# Substitutions in a nanobody against phosphoribosylglycinamide formyltransferase

The target is phosphoribosylglycinamide formyltransferase from Gammaproteobacteria.

Target sequence: MRTVVLLSGTGTNFQAILDRRASGSLAIEPVGALSDRPDAQGLERARRAGIPAIAMPRGDFPDAHSWWDEIAARLRALSPDVLVLAGFMRILPPELCREYKGRVLNIHPSLLPRFPGLNTYRRVLAAGDRWHGTTVHFVTEDLDAGPRVAQARIRVGSGDDPDTLRARVQACEHVLYPRVLEWMSQGRLTMGARHAILDGSDLSEPVVFEEGQLL

Starting nanobody, numbered sequentially along the chain: DVQLVESGGGLVQPGGSLRLSCAASGRISSDLFMGWFRQAPGKEREFIGAIDLRSGSTWYALSEKGRFTISRDNSKNTLYLQMNSLRPEDTAVYYCAASYALSTDPEYWDYWGQGTLVTVSS

Co-folded model of the target and the binder:
Amino acid sequence: MRTVVLLSGTGTNFQAILDRRASGSLAIEPVGALSDRPDAQGLERARRAGIPAIAMPRGDFPDAHSWWDEIAARLRALSPDVLVLAGFMRILPPELCREYKGRVLNIHPSLLPRFPGLNTYRRVLAAGDRWHGTTVHFVTEDLDAGPRVAQARIRVGSGDDPDTLRARVQACEHVLYPRVLEWMSQGRLTMGARHAILDGSDLSEPVVFEEGQLL
Amino acid sequence: DVQLVESGGGLVQPGGSLRLSCAASGRISSDLFMGWFRQAPGKEREFIGAIDLRSGSTWYALSEKGRFTISRDNSKNTLYLQMNSLRPEDTAVYYCAASYALSTDPEYWDYWGQGTLVTVSS
């Protein structure tokens, strides 16, 4: 399964995917890492792994349409089976979502549909929720509303702050995201009209793992 | 070189509706995205939705989908936010913004208005 990772930052989920591939437990072919930030640490992870690192700074282009046209061209040249969004801060245009329909994944640090958008750790703590976590979902034209695949769930402790909660959620993400990619590489996971389909079953609810089941 | 001025904020009852306006002036290009953010007291600025001025394509935050509608009047360089079924949790300062590339992260937005206060209270 030819995989391109899109990222804007540190790339810790990308590194977890590479580590699982290197151990032989994940049968994917990472053919590129692309970032809108030329200084993203995730691009350096790609270089160290011998994977094409593609910097696409918005400022090199006269407008967003020409920028996305070039991104689309660079992606086509790599012939990816799947696009993996891992800390990618830009919204994919509708044309790209349609071109890769059913072949775009994202990971979001909340129990979607709870806390879409940014700053989920501060927001969950301020709301007093007892549970937090992360969601892997398909990407469509609708922000954070694509079919959910899997969640990792953690109990929010009374001593948690945004940094401790982030560290715990990220540890779960580093197990969860490679596992979902494994399902896709095995042909077990597809996008249905309303829900993800895993092993022929419609996922009206995502597959939920507890923190202790993953770590 | 882009200036944004929001208007139409005020006090509204729960379940009510309000339409915000954003007057854009200066160097307005069809290459811009325009959008709305809000900031409740003690909270971070959060994305509500955006529109591509070239294509008219719109994006909405999941939490606001179905209640809020973004539209524009190109002849007046005006962006609108129609807010329906308002709740006390919608109380915030509402900001108009513009960017050359779409993101939900406020850091990625180039131009900002001064904000207009919306209070939802009985």

All structures and changes in binding described here are computed predictions, unconfirmed by measurement.

## The middle of CDR3

Relative to the starting design, our first incumbent, L102G/D105N is predicted to weaken the association greatly. In the incumbent, binder Leu102 rests against target Ile91 and shares a backbone hydrogen bond with it, while binder Asp105 lies against target Met89 and Leu118. The substitutions remove a hydrophobic side chain and a negative charge, and the variant cannot be placed reliably on the target. Either change could be responsible, and neither is kept.

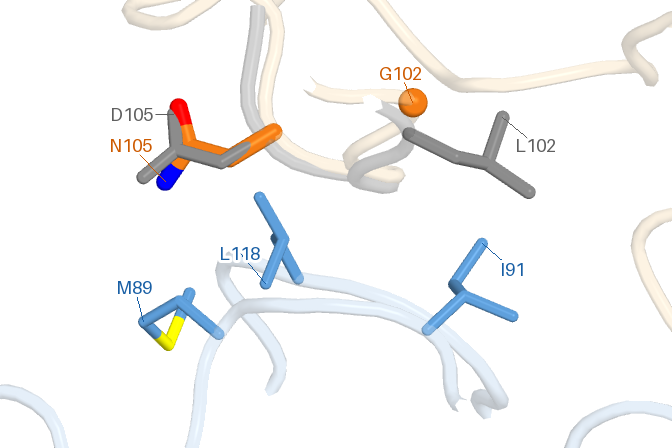
L102G/D105N laid onto the incumbent's pose, with old side chains in gray, new ones in orange, and target Met89, Ile91 and Leu118 in blue. The close-ups each come from a single predicted structure, whose polar contacts are dashed; some don't hold up in repeat predictions, and the text doesn't count them.

## CDR2 and the loops beside it

The next step evaluates R54Y, and the result is modelled as a far looser binder than the incumbent. Binder Arg54, in CDR2, forms a salt bridge with target Asp63 and leans on target His65. Tyrosine offers bulk but no positive charge, so the missing salt bridge is a likely reason that no convincing complex emerges. Arg54 stays.

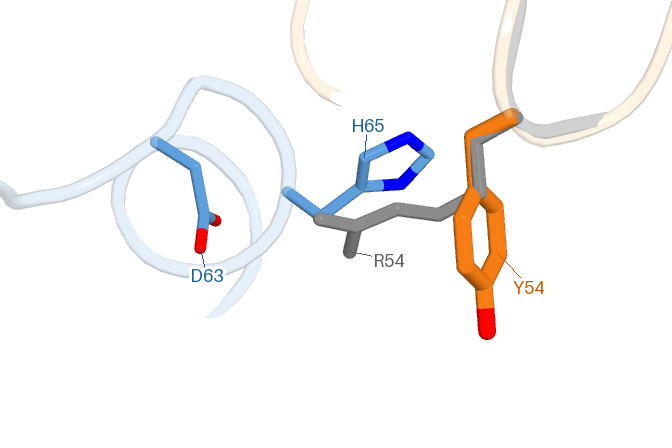
R54Y laid onto the incumbent's pose, beside target Asp63 and His65.

In this step, W59Y/A101G renders the binder much less sticky in the prediction. Binder Trp59, in CDR2, covers a hydrophobic patch of target Ile91, Pro94 and Leu143. Binder Ala101, in CDR3, touches target Arg58 and Trp67 and hydrogen-bonds through its backbone to target Arg90. Both substitutions reduce nonpolar surface, and glycine may also loosen the loop. The variant has no dependable binding geometry and is dropped.

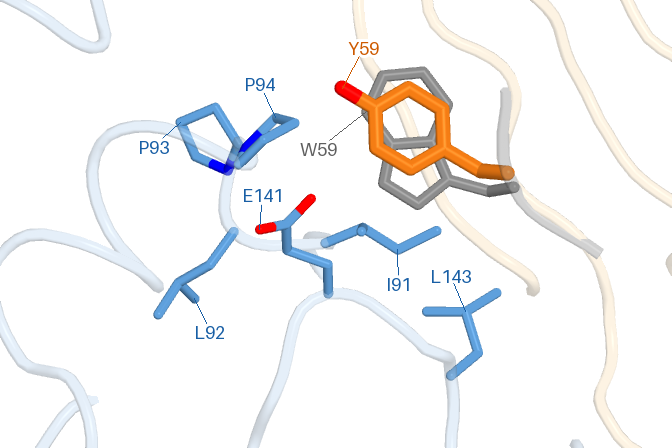
W59Y overlaid on the incumbent's pose, near target Ile91, Pro94 and Leu143.

Compared with the incumbent, W59Y/L102F sharply weakens the computed association. Binder Trp59 and Leu102 both press on target Ile91, so this pair shrinks one of its partners while enlarging another. The larger phenylalanine does not appear to compensate for the smaller tyrosine, though the model is too uncertain to show which fits poorly. The incumbent stands.

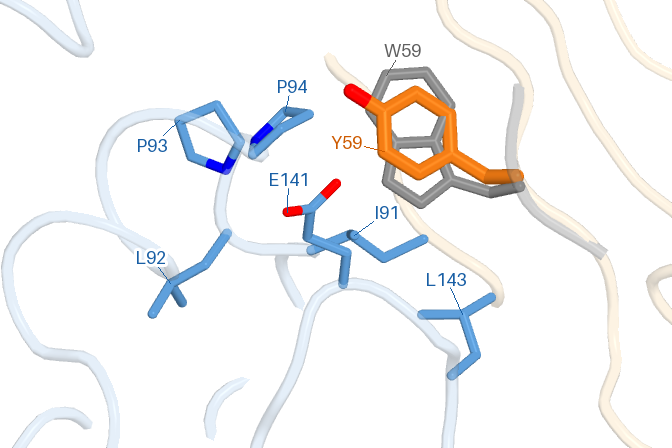
W59Y in the incumbent's pose, with target Ile91, Leu92, Pro94 and Leu143.

With D31Y/R54Q, the nanobody is expected to be a much looser binder. Binder Asp31, in CDR1, sits against the like-charged target Asp63, so neutralizing it might relieve repulsion. However, glutamine at binder position 54 gives up the salt bridge to that same aspartate, which may outweigh any relief. No trustworthy arrangement is found, and the pair is discarded.

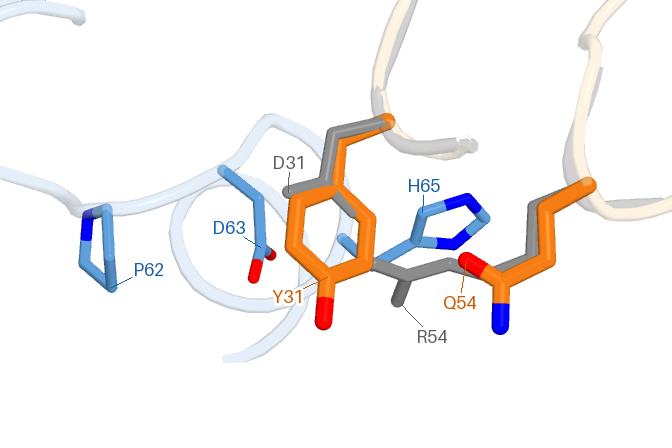
D31Y/R54Q overlaid on the incumbent's pose, near target Pro62, Asp63 and His65.

W59Y/S103T makes the modelled binder far less sticky toward the target. Binder Ser103, in CDR3, hydrogen-bonds to the backbone of target Met89. Threonine keeps the hydroxyl but adds a methyl group, while tyrosine offers less ring surface to the patch under binder Trp59. Both substitutions are conservative, yet together they leave the nanobody without a clear placement, and the starting design remains the incumbent.

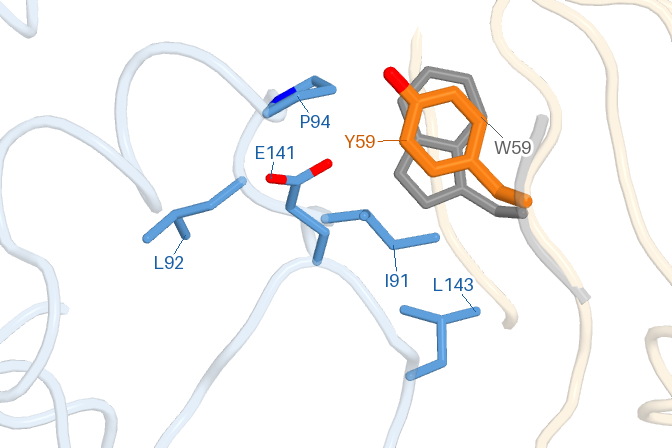
W59Y laid onto the incumbent's pose, among target Ile91, Pro94, Glu141 and Leu143.

## CDR3 along target Arg58, Met89 and Leu118

Relative to the incumbent, Y100T/D105M strengthens the predicted association. Binder Thr100 keeps the hydrogen bond that Tyr100 makes to target Arg58, which uses the binder's backbone and needs no aromatic ring. Binder Met105, like the aspartate it replaces, lies against target Met89 and Leu118. Methionine seems a natural match for those nonpolar residues, but the contacts at both positions are unchanged and do not show which substitution helps. This variant becomes the incumbent.

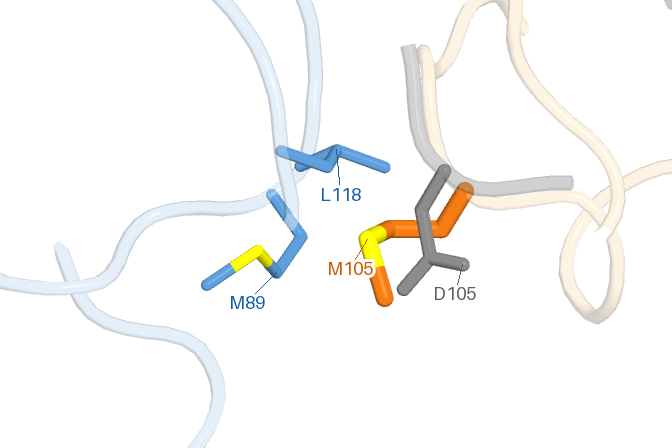
D105M beside target Met89 and Leu118.

Next comes M105D/D110E, which is computed to give a tighter binder than the new incumbent. The restored binder Asp105 meets the same target Met89 and Leu118, while binder position 110, also in CDR3, makes no lasting contact as either aspartate or glutamate. The contacts do not explain the gain, but methionine is evidently not required. The incumbent now carries Y100T and D110E.

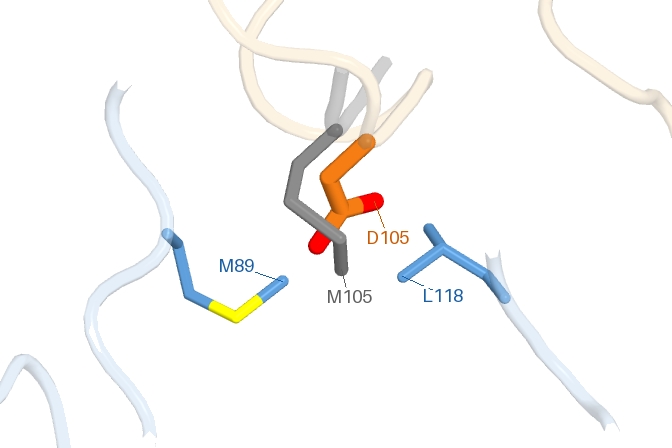
M105D beside target Met89 and Leu118.

In this step, A101Y/Y108L is predicted to leave the binder much less sticky. In the incumbent, binder Ala101 fits against target Arg58 and Trp67, and binder Tyr108 lies on target Met89 and Arg90. A tyrosine may crowd the first site, and a leucine may cover the second less well than a flat ring. The variant yields no reliable complex in which to check either idea, and it is set aside.

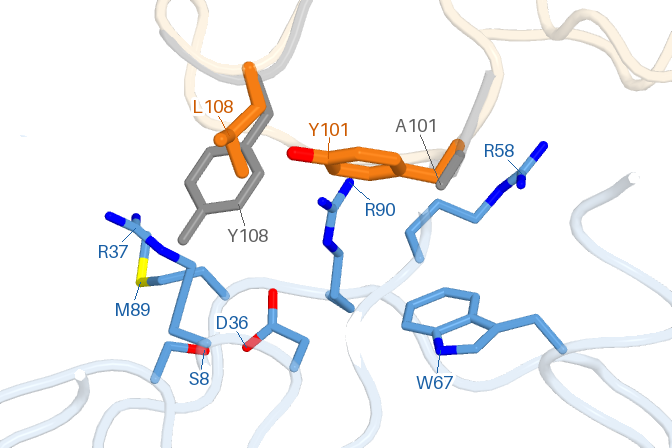
A101Y/Y108L overlaid on the incumbent's pose, with target Arg37, Arg58, Trp67, Met89 and Arg90.

Against the incumbent, T100Y/T104S greatly weakens the modelled association. Binder Thr100 bonds through its backbone to target Arg58, and binder Thr104 touches target Ile91. Serine lacks the methyl group that probably serves this hydrophobic contact, and restoring Tyr100 may undo part of the earlier gain. The variant's placement is uncertain and the effects cannot be separated. Both threonines stay.

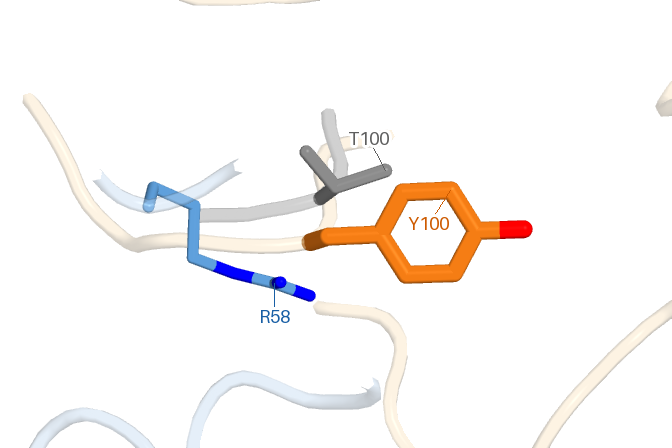
T100Y beside target Arg58.

## Around target Asp63, Trp67 and Met89

The pair under evaluation is D31T/R54N, and the predicted result is a far looser binder. Once again, removing the like charge of binder Asp31 near target Asp63 comes with losing the salt bridge from binder Arg54. Asparagine is neutral and much shorter than arginine, so it may also struggle to reach target His65. The model settles on no credible complex, and the incumbent is retained.

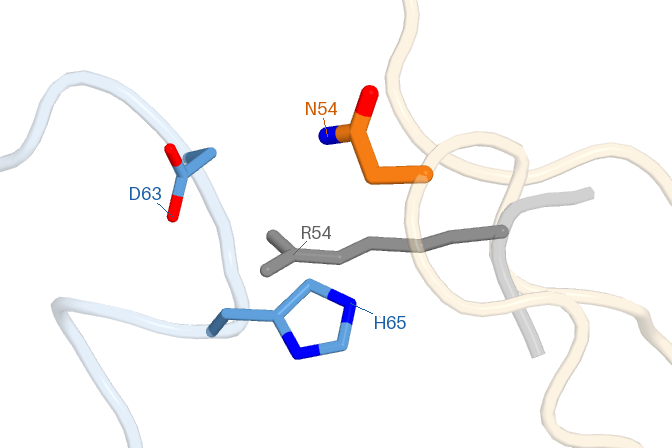
R54N beside target Asp63 and His65.

S103T on its own renders the binder less sticky in the calculation. Binder Thr103 preserves the serine's hydrogen bond to the backbone of target Met89, but neighboring binder Thr104 loses its contact with target Ile91. The added branch may nudge the loop out of position. Ser103 stays, and the lesson is to inspect a substitution's neighbors even when its own contact survives.

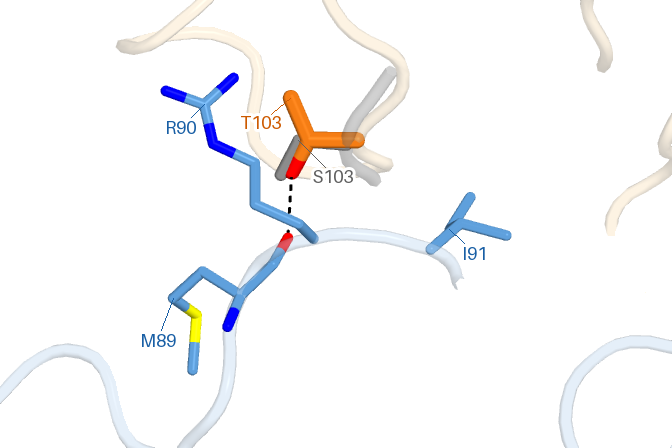
S103T with target Met89, Arg90 and Ile91.

Relative to the incumbent, R54H/A101Y is expected to weaken the association severely. Histidine is mostly uncharged at neutral pH, making it a poor stand-in for binder Arg54 opposite target Asp63. Tyrosine again puts a large ring where binder Ala101 meets target Arg58 and Trp67. Either could explain why the variant finds no well-defined position, and neither is carried forward.

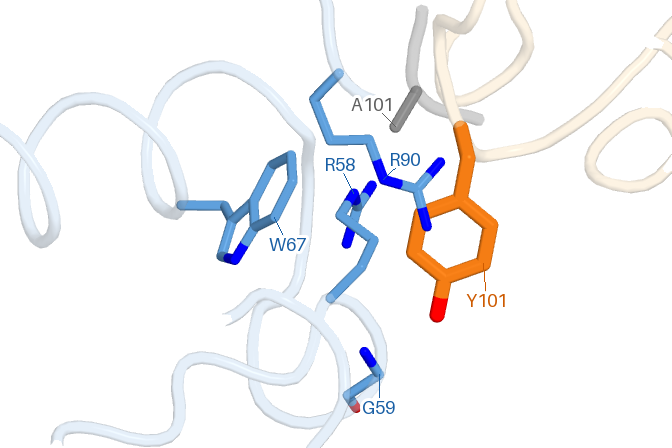
A101Y with target Arg58, Gly59, Trp67 and Arg90.

## The surface around target Ile91

W59Y/A101G is now evaluated on the current incumbent, and it again gives a much looser binder in the model. It trims binder Trp59 over target Ile91, Pro94 and Leu143, and removes the methyl group that binder Ala101 sets against target Arg58 and Trp67. As before, no dependable complex results. Thr100 and Glu110 do not rescue the pair, which is dropped.

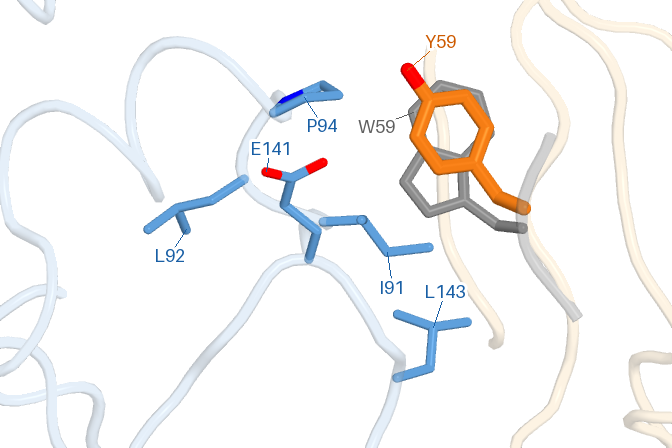
W59Y laid onto the incumbent's pose, near target Ile91, Leu92, Pro94 and Leu143.

In this step, L102G alone makes the binder stickier in the prediction. Binder Gly102 gives up the leucine's packing against target Ile91 but keeps the hydrogen bond between their backbones. Elsewhere, binder Glu44 in the framework loses a hydrogen bond to target Asn119. These losses do not explain a gain, though glycine may let the loop settle with less strain. L102G joins the incumbent. Its success casts suspicion on D105N in the first step, although positions 100 and 110 also differ between the two tests.

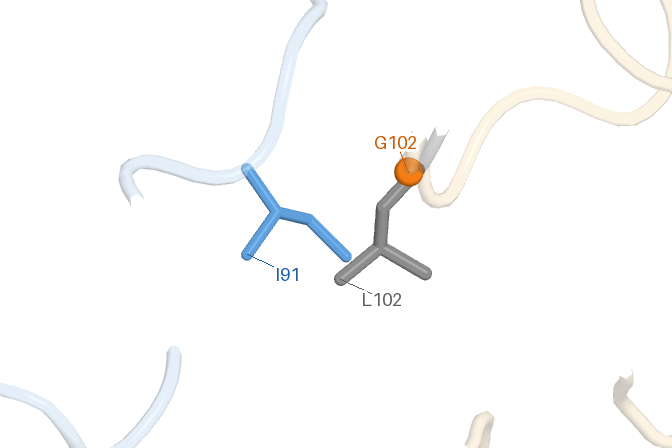
L102G beside target Ile91.

Compared with this incumbent, G102Y greatly weakens the computed association. Binder Gly102 lies backbone to backbone with target Ile91, and the tyrosine variant cannot be positioned with any certainty. Limited room would fit the series: leucine is tolerated, glycine does better as a single substitution, and aromatic residues appear only in much poorer variants. Gly102 stays.

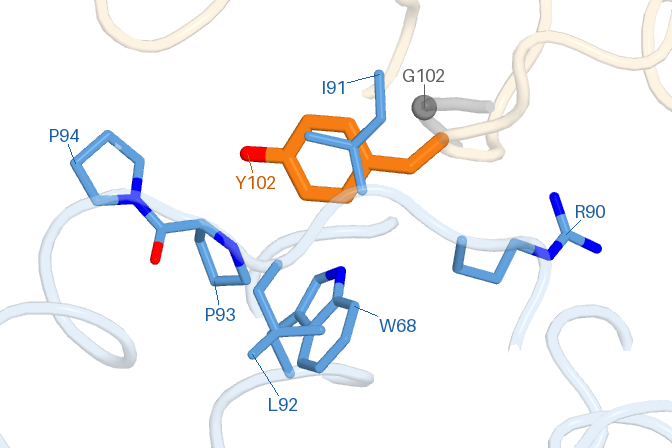
G102Y overlaid on the incumbent's pose, among target Trp68, Arg90, Ile91 and Pro94.

With W59Y/T100D, the nanobody is predicted to be a looser binder than the incumbent. Binder Tyr59 still reaches target Ile91, Pro94 and Leu143, while binder Asp100 keeps the backbone hydrogen bond to target Arg58 and now packs against it too. The contacts therefore do not account for the decline. Every variant containing W59Y fares worse, which suggests that the larger ring matters, but that substitution is never tested alone. The incumbent is kept.

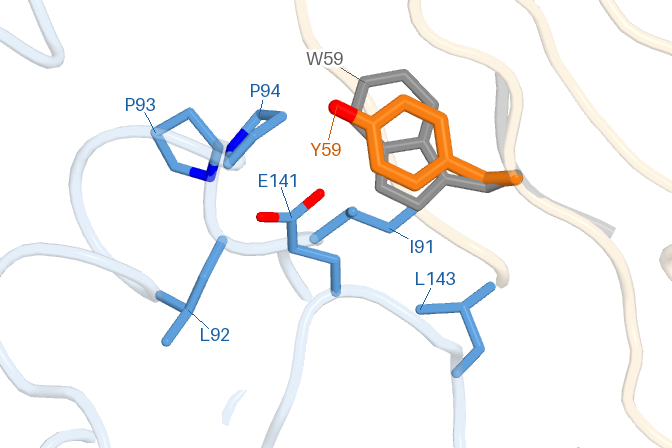
W59Y with target Ile91, Pro93, Pro94 and Leu143.

## The whole interface

The best design carries Y100T/L102G/D110E and is predicted to bind far better than the start.

Its sequence: DVQLVESGGGLVQPGGSLRLSCAASGRISSDLFMGWFRQAPGKEREFIGAIDLRSGSTWYALSEKGRFTISRDNSKNTLYLQMNSLRPEDTAVYYCAASTAGSTDPEYWEYWGQGTLVTVSS

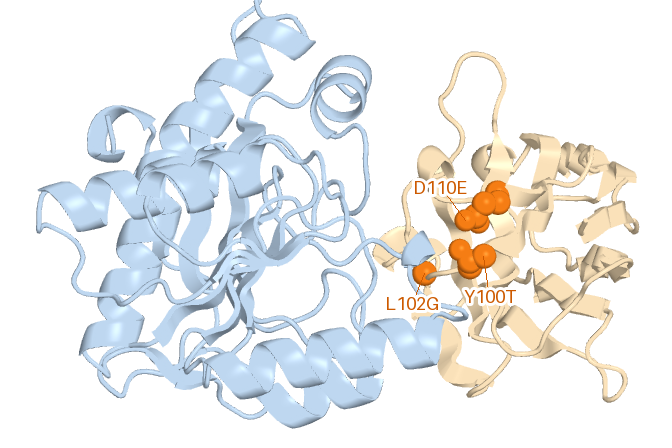
The whole final complex, with the target in pale blue, the binder in pale orange and the side chains changed by Y100T/L102G/D110E as orange spheres.

The predictions favor a binder whose CDR3 presents small residues from positions 100 to 104. Thr100, Gly102 and Ser103 make hydrogen bonds with target Arg58, Ile91 and Met89 respectively, each involving backbone, while binder Ala101 and Thr104 supply compact packing. Further along, binder Asp105 and Tyr108 both rest on target Met89. Of the retained substitutions, only L102G shows its benefit in isolation, and Glu110 has no evident role at the interface.

In CDR2, the models favor a long, positively charged Arg54 opposite target Asp63, and probably a broad aromatic Trp59 over target Ile91, Pro94 and Leu143. The binder's framework contributes too, although it is never varied: Glu44 and Lys65 form salt bridges with target Arg122 and Asp142, and binder Phe47 and Leu62 add packing.

The clearest things to avoid in the binder are tyrosine at position 54 or 102 and threonine at 103. On the weaker evidence of paired substitutions, the predictions also disfavor other neutral residues at 54, a smaller ring at 59, and either glycine or tyrosine in place of Ala101.